# Nanobody designs against a GP-PDE domain-containing protein

Target, a GP-PDE domain-containing protein: MRFQKRLLVLCLAMSSFAFAQDNKVLRIAHRGAMGHVTENTVESVLKAVEMKSDAIEIDVFKVKDGALMVHHDDTLERLTNGKGNIEQYTQAELQALLVDGKYKMPTLEDIITAINRKAVLNIELKGANTAEGTYAIIQQFKQKGWTNADFIISSFKWDELEKIAALDPNLDIAVLTSKEPADAIEFAHKIKAVAINPYFKTLNEKNVSKIKQAKLKIYPYTANEEKDIQRLKDLKVDGIITNFPERI

Starting nanobody, numbered sequentially along the chain: QVQLVESGGGLVQAGGSLRLSCAASRRRVMLNSMAWFRQAPGKEREFVAKISIRGSETTYGDSVKGRFTISRDNAEYLVYLQMDSLKPEDTAVYYCAAGIVISDSVAESAFDYWGQGTQVTVSS

The two are predicted to dock like this:
Amino acid sequence: MRFQKRLLVLCLAMSSFAFAQDNKVLRIAHRGAMGHVTENTVESVLKAVEMKSDAIEIDVFKVKDGALMVHHDDTLERLTNGKGNIEQYTQAELQALLVDGKYKMPTLEDIITAINRKAVLNIELKGANTAEGTYAIIQQFKQKGWTNADFIISSFKWDELEKIAALDPNLDIAVLTSKEPADAIEFAHKIKAVAINPYFKTLNEKNVSKIKQAKLKIYPYTANEEKDIQRLKDLKVDGIITNFPERI
Amino acid sequence: QVQLVESGGGLVQAGGSLRLSCAASRRRVMLNSMAWFRQAPGKEREFVAKISIRGSETTYGDSVKGRFTISRDNAEYLVYLQMDSLKPEDTAVYYCAAGIVISDSVAESAFDYWGQGTQVTVSS
Repeated sequence: MRFQKRLLVLCLAMSSFAFAQDNKVLRIAHRGAMGHVTENTVESVLKAVEMKSDAIEIDVFKVKDGALMVHHDDTLERLTNGKGNIEQYTQAELQALLVDGKYKMPTLEDIITAINRKAVLNIELKGANTAEGTYAIIQQFKQKGWTNADFIISSFKWDELEKIAALDPNLDIAVLTSKEPADAIEFAHKIKAVAINPYFKTLNEKNVSKIKQAKLKIYPYTANEEKDIQRLKDLKVDGIITNFPERI
Repeated sequence: QVQLVESGGGLVQAGGSLRLSCAASRRRVMLNSMAWFRQAPGKEREFVAKISIRGSETTYGDSVKGRFTISRDNAEYLVYLQMDSLKPEDTAVYYCAAGIVISDSVAESAFDYWGQGTQVTVSS
């Protein structure tokens, strides 16, 4: 009470002075701590935990046998010794591959277990038809003591977001977009999402103001350079998705 | 906005115990820590205890170590302060606080939401 009242009085007196405390920004680790350890691995996610990331983002695909595998590309060649479309393989086949020559491709369950509730997990629904499997896995972990507060679901595939929102209206959802961010507000409200995750270069003072007035959080991706991070902080975004959480 | 509601305050004799509770009305806002502060008459508000939402870490103020225990309900944003071996100098208004980022700080500035407080009075 006294702290809140003194801060309020100081804010009125401080119209001439800036306090840094008004601009807390969440550190959101992209594909784990991919600037430091190979993306979308248990090891990268554990690095992001070590770095005290507030949230950790990973990508999921539903593969041939229905498992949710953690990987960014729809093909295997960039990061693995495998070939072709990831969705055409089983979990066992994919986990026999090497990621970056030395890591095992994780399941979604492997990542949730590794984080062990030490950070929020941002699950990007990257592949086709991932919503139901993701929901089912989240429900399994909720029976083990996890809660909806441990997860946020994001996607560029807005139909997948509609599916998972219908399955659990209490899940936190962030709407990804590479287009004008303010144009995502209507959809975000329709599904009762909590945030818009825009491409960072599309943000300006005008569209940030519109999104804030709509009572949505703003988590831009992917800002890695110090000047881009500082510009986003100056715009007063709520979190930054980055390869380098230590720079936030 | 998150609203924090404290309960469990009251009058107790020295050597007694009380259990405070704090419930967060979650409105889709990420919380990473919850804490208790207290303010005795004529004194500055002081840190009592903190619990990480994202782990099992707890931190205690020096004056309450070994007597107070902070805990939380894993299924809800409920935080408890078990206060044992109470002394007259524990008399204060106790405030619940919550922070949105992971931080090692126990300063008031590390916390973004505050409850209205509950009175604890320890007699004789």

All structures and binding effects here were predicted from modelled interfaces, and none was measured.

1. Changing alanine 110 to isoleucine in CDR3 put the design behind the starting nanobody in the prediction, so the start remained the baseline. Ala110 had only grazed the target's Lys24, yet with isoleucine the complex could not be modelled with confidence. A bulkier, branched side chain may have disturbed the loop, but so faint a contact did not explain the loss.

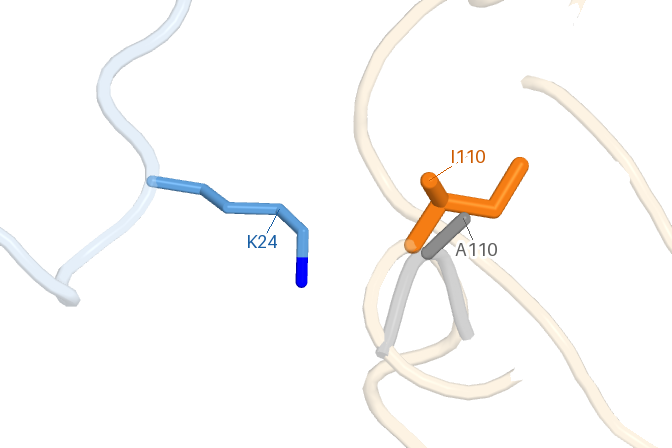
Alanine 110 to isoleucine beside the target's Lys24, with the old side chain gray, the new one orange and target residues blue. Here and below, any dashes link polar atoms that lie close in one sampled model; some don't hold up in repeat predictions, and the text doesn't count them.

2. Isoleucine 100 to threonine, also in CDR3, scored level with the baseline and was not kept. Ile100 had packed against the target's Lys24, whereas the smaller, polar threonine only brushed Lys24, Leu26 and Asp54. Elsewhere, the binder's Asn74 gained hydrogen bonds to the target's Arg117 and the backbone of Gly145. Either these offset the lost packing, or that packing had mattered little.

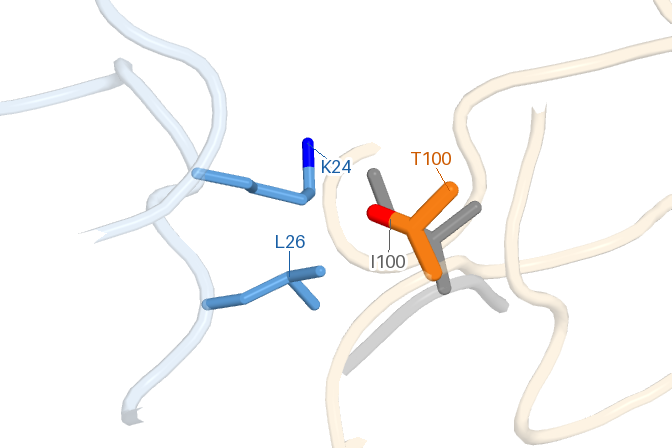
Isoleucine 100 to threonine, with the target's Lys24 and Leu26.

3. Valine 101 to leucine in CDR3 was predicted to be harmless but no help, and valine stayed. Leucine preserved the packing on the target's Lys24 and also reached its Leu26. The position apparently had room for either hydrophobic side chain, and the added contact brought no clear benefit.

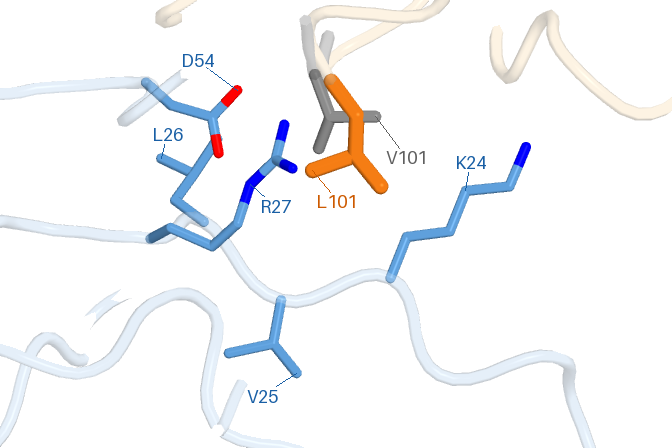
Valine 101 to leucine near the target's Lys24, Val25, Leu26, Arg27 and Asp54.

4. With arginine 28 changed to glycine in CDR1, the modelled interface improved, and this design became the baseline. Arg28 had hydrogen-bonded to the backbone of the target's Lys192 and packed on Val194, while glycine merely skimmed Asp172, Val194, Lys217 and Tyr219. The nanobody also shifted: its Met30 gained packing on the target's Ile152, and its Arg54 stopped packing on the target's Arg117. Removing a long side chain and freeing the backbone probably let CDR1 settle more favorably, even at the cost of a hydrogen bond.

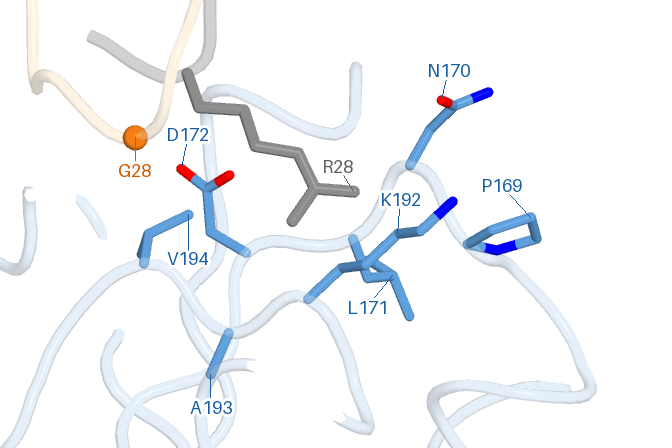
Arginine 28 to glycine, with target residues including Asp172, Lys192 and Val194.

5. Arginine 26 to proline and glycine 28 to glutamine in CDR1, together with aspartate 104 to lysine in CDR3, came out far behind in the prediction and were discarded. No reliable binding position emerged. The old residues had made only light contacts, with Arg26 and Gly28 near the target's Asp172 and Asp104 near its Lys52. Proline could have stiffened the loop, glutamine restored bulk, and lysine may have put like charges together, but their effects could not be separated.

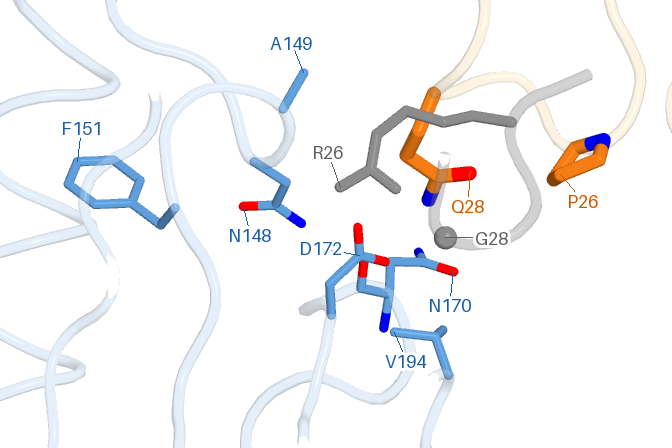
Glycine 28 to glutamine and arginine 26 to proline, laid onto the earlier design's pose near the target's Asn148, Ala149, Asp172 and Val194.

6. Tyrosine 113 to phenylalanine in CDR3 made no appreciable difference to the prediction, so tyrosine was retained. Tyr113 had lain just within reach of the target's Lys217, and phenylalanine, lacking the hydroxyl, made no consistent contact. In this baseline the hydroxyl seemed to contribute little.

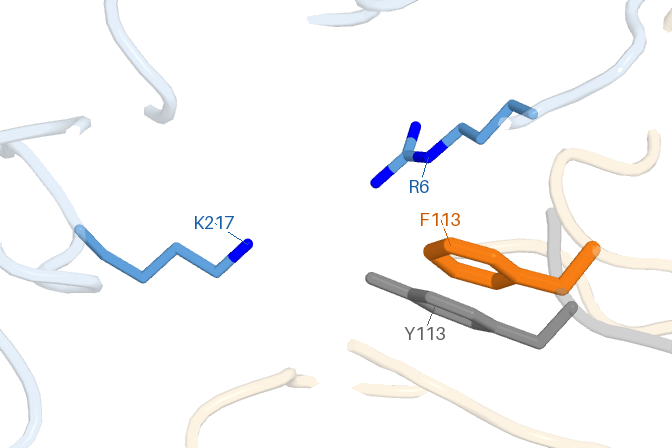
Tyrosine 113 to phenylalanine, with the target's Arg6 and Lys217.

7. Arginine 54 to tyrosine in CDR2 was predicted to be very harmful and was dropped. Arg54 had packed on the target's Lys118, hydrogen-bonded to the backbone of Ala149 and formed a salt bridge with Asp150. With tyrosine, the nanobody's placement became uncertain. Arginine combines a flexible stalk with a charged tip that donates hydrogen bonds, and a neutral ring presumably could not fill both roles.

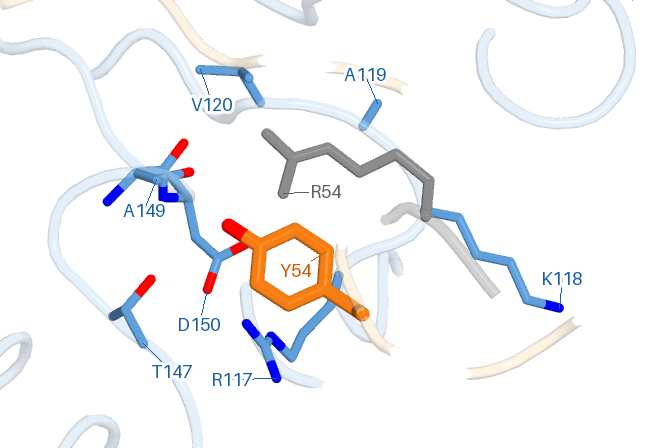
Arginine 54 to tyrosine, laid onto the earlier design's pose near the target's Arg117, Lys118, Ala149 and Asp150.

8. A design combining arginine 26 to asparagine, arginine 54 to tyrosine and isoleucine 102 to leucine scored far below the baseline and was set aside. It yielded no trustworthy complex. In the baseline, CDR3's Ile102 had packed on the target's Lys52 and hydrogen-bonded through its backbone to the target's Asp54. Since tyrosine 54 alone had caused a similar collapse, this result said little about the other two changes.

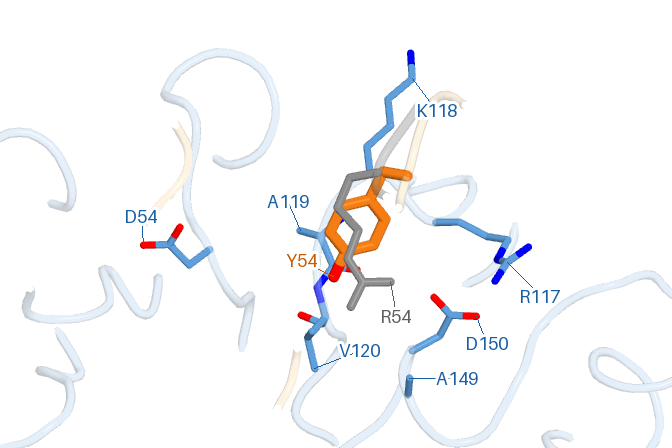
Arginine 54 to tyrosine, overlaid on the earlier design's pose with target residues including Lys118, Ala149 and Asp150.

9. On its own, arginine 26 to asparagine came out about even in the prediction, leaving the baseline unchanged. Arg26 had only brushed the target's Asn148, Ala149 and Asp172, and the shorter asparagine held no lasting contact. Meanwhile the binder's Arg54 regained packing on the target's Arg117. Unlike that arginine, the one at position 26 appeared dispensable here.

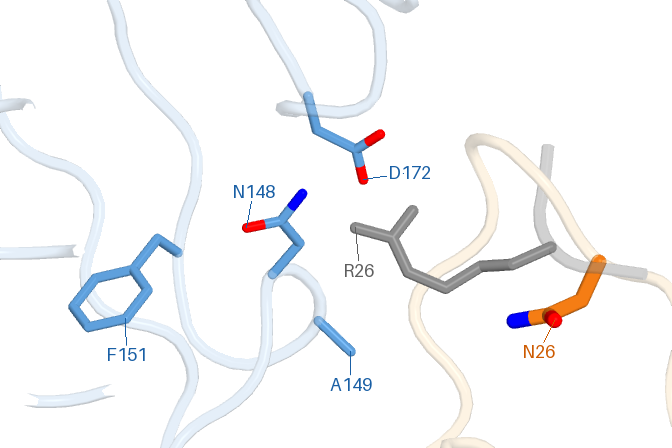
Arginine 26 to asparagine near the target's Asn148, Ala149, Phe151 and Asp172.

10. The modelled interface deteriorated sharply on changing arginine 54 to proline, and arginine stayed. No dependable binding position was found. Proline has neither the reach nor the charge to pair with the target's Asp150, and it cannot donate a hydrogen bond to the Ala149 backbone. It may also have strained CDR2, though the similar result with tyrosine pointed to the missing arginine.

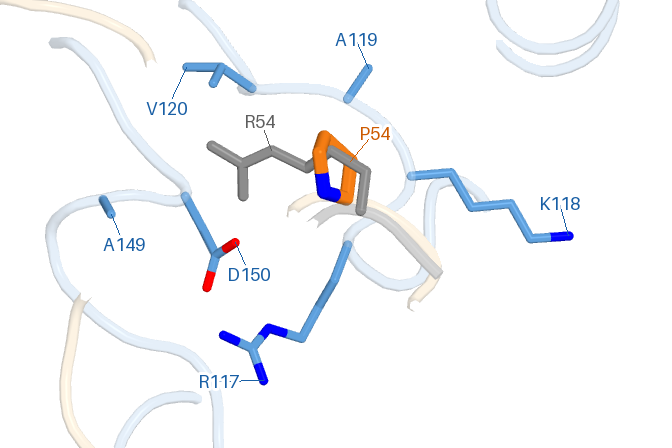
Arginine 54 to proline, with target residues including Lys118, Ala149 and Asp150.

11. Glycine 55 to tryptophan in CDR2 came out ahead in the prediction and became the new baseline. Glycine had made no regular contact, whereas tryptophan packed on the target's Val49, Lys52 and Lys118. A broad aromatic ring suits valine and the hydrocarbon stalks of lysines. Next door, the binder's Arg54 gained a hydrogen bond to the backbone of the target's Arg117. These gains apparently outweighed losses in CDR3, where Ile100 stopped packing on the target's Lys24, and Val101 and Ile102 gave up their packing and backbone hydrogen bond, respectively, with the target's Asp54.

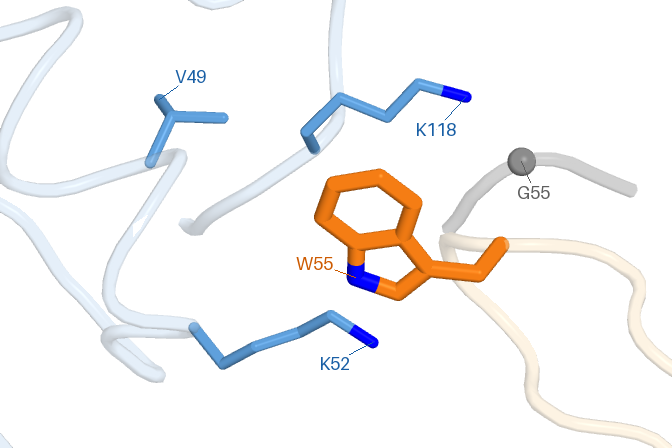
Glycine 55 to tryptophan, with the target's Val49, Lys52 and Lys118.

12. Three CDR3 changes, isoleucine 100 to glycine, glutamate 108 to proline and alanine 110 to isoleucine, together scored above the baseline and were all carried forward. Gly100 gave up isoleucine's packing on the target's Leu26, which the binder's Val101 took over. Position 108 had no stable contact before or after, and Ile110 now packed on the target's Asp22. Ile102 recovered its backbone hydrogen bond to the target's Asp54, and Tyr113 gained a hydrogen bond to the target's Lys217, while the binder's Asn32 and Asn74 lost theirs to Asp54 and Arg117. Glycine and proline may have reshaped the loop, but no single change could be credited. Isoleucine 110 had been unfavorable alone in the starting nanobody, so its effect probably depended on its surroundings.

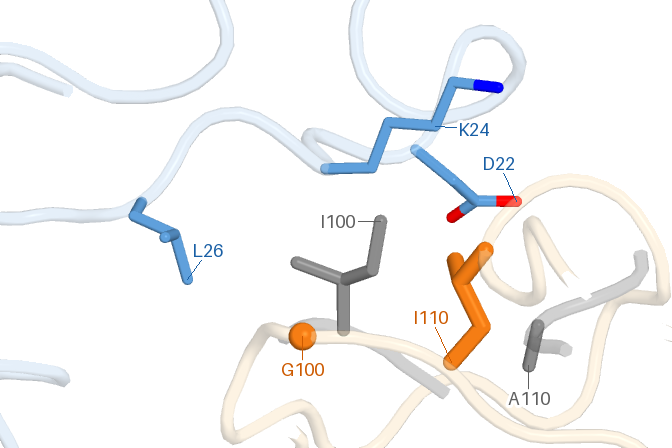
Isoleucine 100 to glycine and alanine 110 to isoleucine near the target's Asp22, Lys24 and Leu26.

13. Glycine 28 to asparagine, arginine 54 to serine and tyrosine 113 to tryptophan were jointly predicted to be very harmful, and none was kept. The complex could not be placed confidently. In the baseline, Arg54 had engaged the target's loop from Arg117 to Ala119 as well as Ala149 and Asp150, a span that serine is too short to cover. That was the likeliest cause, although added bulk at 28 or removal of the Tyr113 hydroxyl that bonded to the target's Lys217 could have contributed.

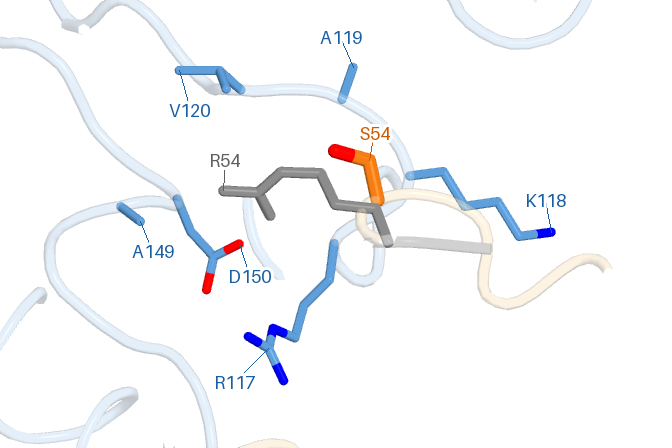
Arginine 54 to serine, with target residues including Arg117, Lys118, Ala149 and Asp150.

14. Changing methionine 30 to tyrosine, arginine 54 to tyrosine and tryptophan 55 to histidine left the design far behind in the prediction, and the baseline stood. In CDR1, Tyr30 packed on the same target residues as methionine had: Leu26, Ala55, Val120, Ile152 and Tyr219. Tyr54 packed along the target's Arg117 to Val120 and hydrogen-bonded to Asp150, but lacked arginine's salt bridge and backbone hydrogen bonds. The smaller His55 only grazed the target's Lys118. The binder's Arg72 also came near the like-charged Arg117 of the target, and its Arg26 lost packing on Ala149. The contacts pointed mainly to CDR2, without isolating any one change.

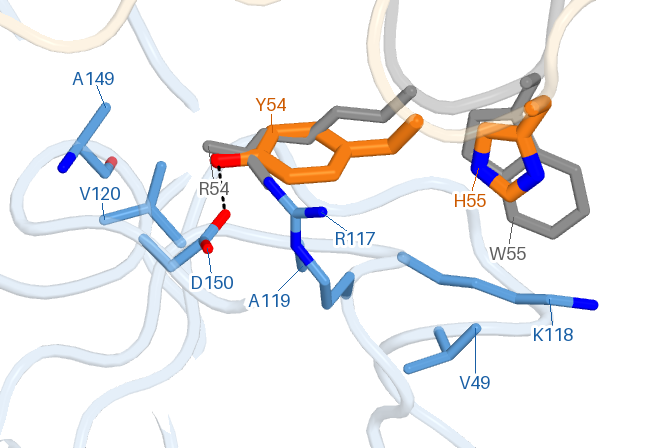
Arginine 54 to tyrosine and tryptophan 55 to histidine, with target residues including Val49, Arg117, Lys118 and Asp150.

15. With glycine 28 to aspartate, valine 29 to histidine and arginine 54 to serine, the modelled interface deteriorated severely, and the changes were abandoned. No convincing arrangement of the two proteins emerged. Aspartate may have placed a negative charge near the target's Asp172, and histidine replaced a valine that had packed on the target's Lys217. Losing Arg54 might have sufficed, so neither CDR1 change could be judged separately.

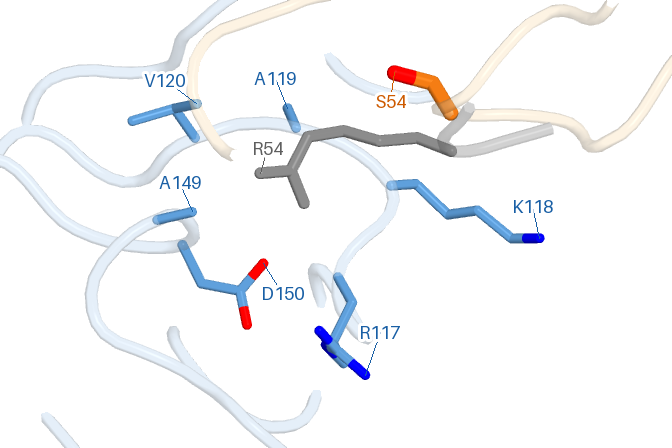
Arginine 54 to serine, laid onto the earlier design's pose near the target's Arg117, Lys118, Ala149 and Asp150.

16. Arginine 54 to histidine scored below the baseline and was not adopted. Histidine still packed on the target's Lys118 and hydrogen-bonded to the backbone of Arg117, on which it also packed. Shorter and mostly uncharged, it lost the links to the target's Ala149 and Asp150. The binder's Arg27 gained packing on the target's Val194 and a hydrogen bond to the Lys192 backbone, which evidently did not compensate. Holding the loop alone seemed insufficient at position 54.

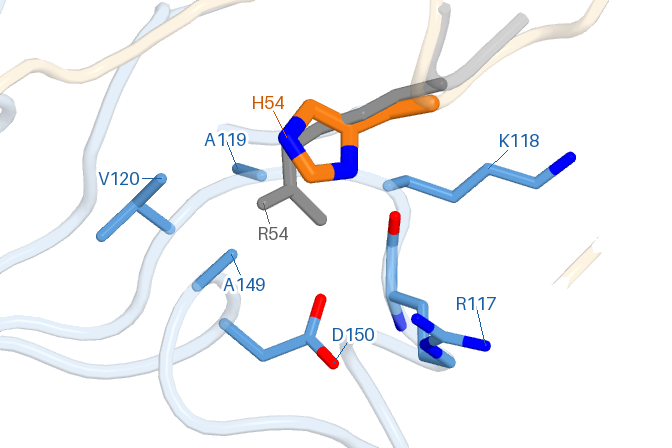
Arginine 54 to histidine, with target residues including Arg117, Lys118, Ala149 and Asp150.

17. Glycine 99 to alanine in CDR3 was predicted to be neutral, and glycine was kept. Neither residue touched the target consistently, and the extra methyl group seemed to be tolerated. The binder's Arg27 picked up hydrogen bonds to the backbones of the target's Pro169 and Lys192, again without an overall gain.

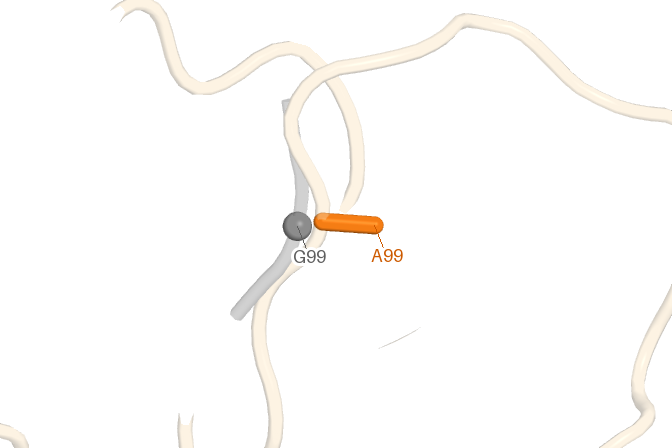
Glycine 99 to alanine, with no target residue close enough to be drawn.

Design 12 was the best overall, with a confidently modelled interface that came out far ahead of the start in the prediction. It carried Gly28, Trp55, Gly100, Pro108 and Ile110.

Final nanobody: QVQLVESGGGLVQAGGSLRLSCAASRRGVMLNSMAWFRQAPGKEREFVAKISIRWSETTYGDSVKGRFTISRDNAEYLVYLQMDSLKPEDTAVYYCAAGGVISDSVAPSIFDYWGQGTQVTVSS

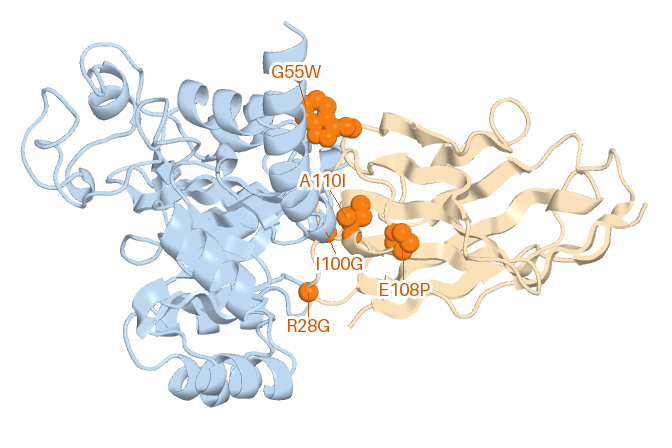
The whole final complex, with the target pale blue, the binder pale orange and side chains that differ from the start as orange spheres.

Against this target, the predictions most clearly favored arginine at binder position 54, long and charged enough to connect the target's Arg117 to Ala119 loop with Ala149 and Asp150 on a helix. Beside it they favored a large aromatic side chain, Trp55, lying on the target's Val49, Lys52 and Lys118. In CDR1 they preferred glycine to arginine at 28. The binder's Met30 occupied a hydrophobic patch formed by the target's Leu26, Ala55, Val120, Ile152 and Tyr219, which suggested keeping a nonpolar side chain there, although it was never changed alone.

In CDR3, the predictions favored Gly100, Pro108 and Ile110 as a set and accepted either valine or leucine at 101. The final model also had the Ile102 backbone hydrogen-bonded to the target's Arg27 and Asp54, and the binder's acidic Glu57 and Asp112 paired with the target's Lys52 and Lys24, contacts whose individual value was not tested. Modest changes at binder positions 26, 99 and 113 mattered little in the baselines where they were tried. The predictions argued above all against replacing Arg54, and they cautioned against restoring bulk at 28, shrinking Trp55 or introducing Ile110 by itself into the starting loop.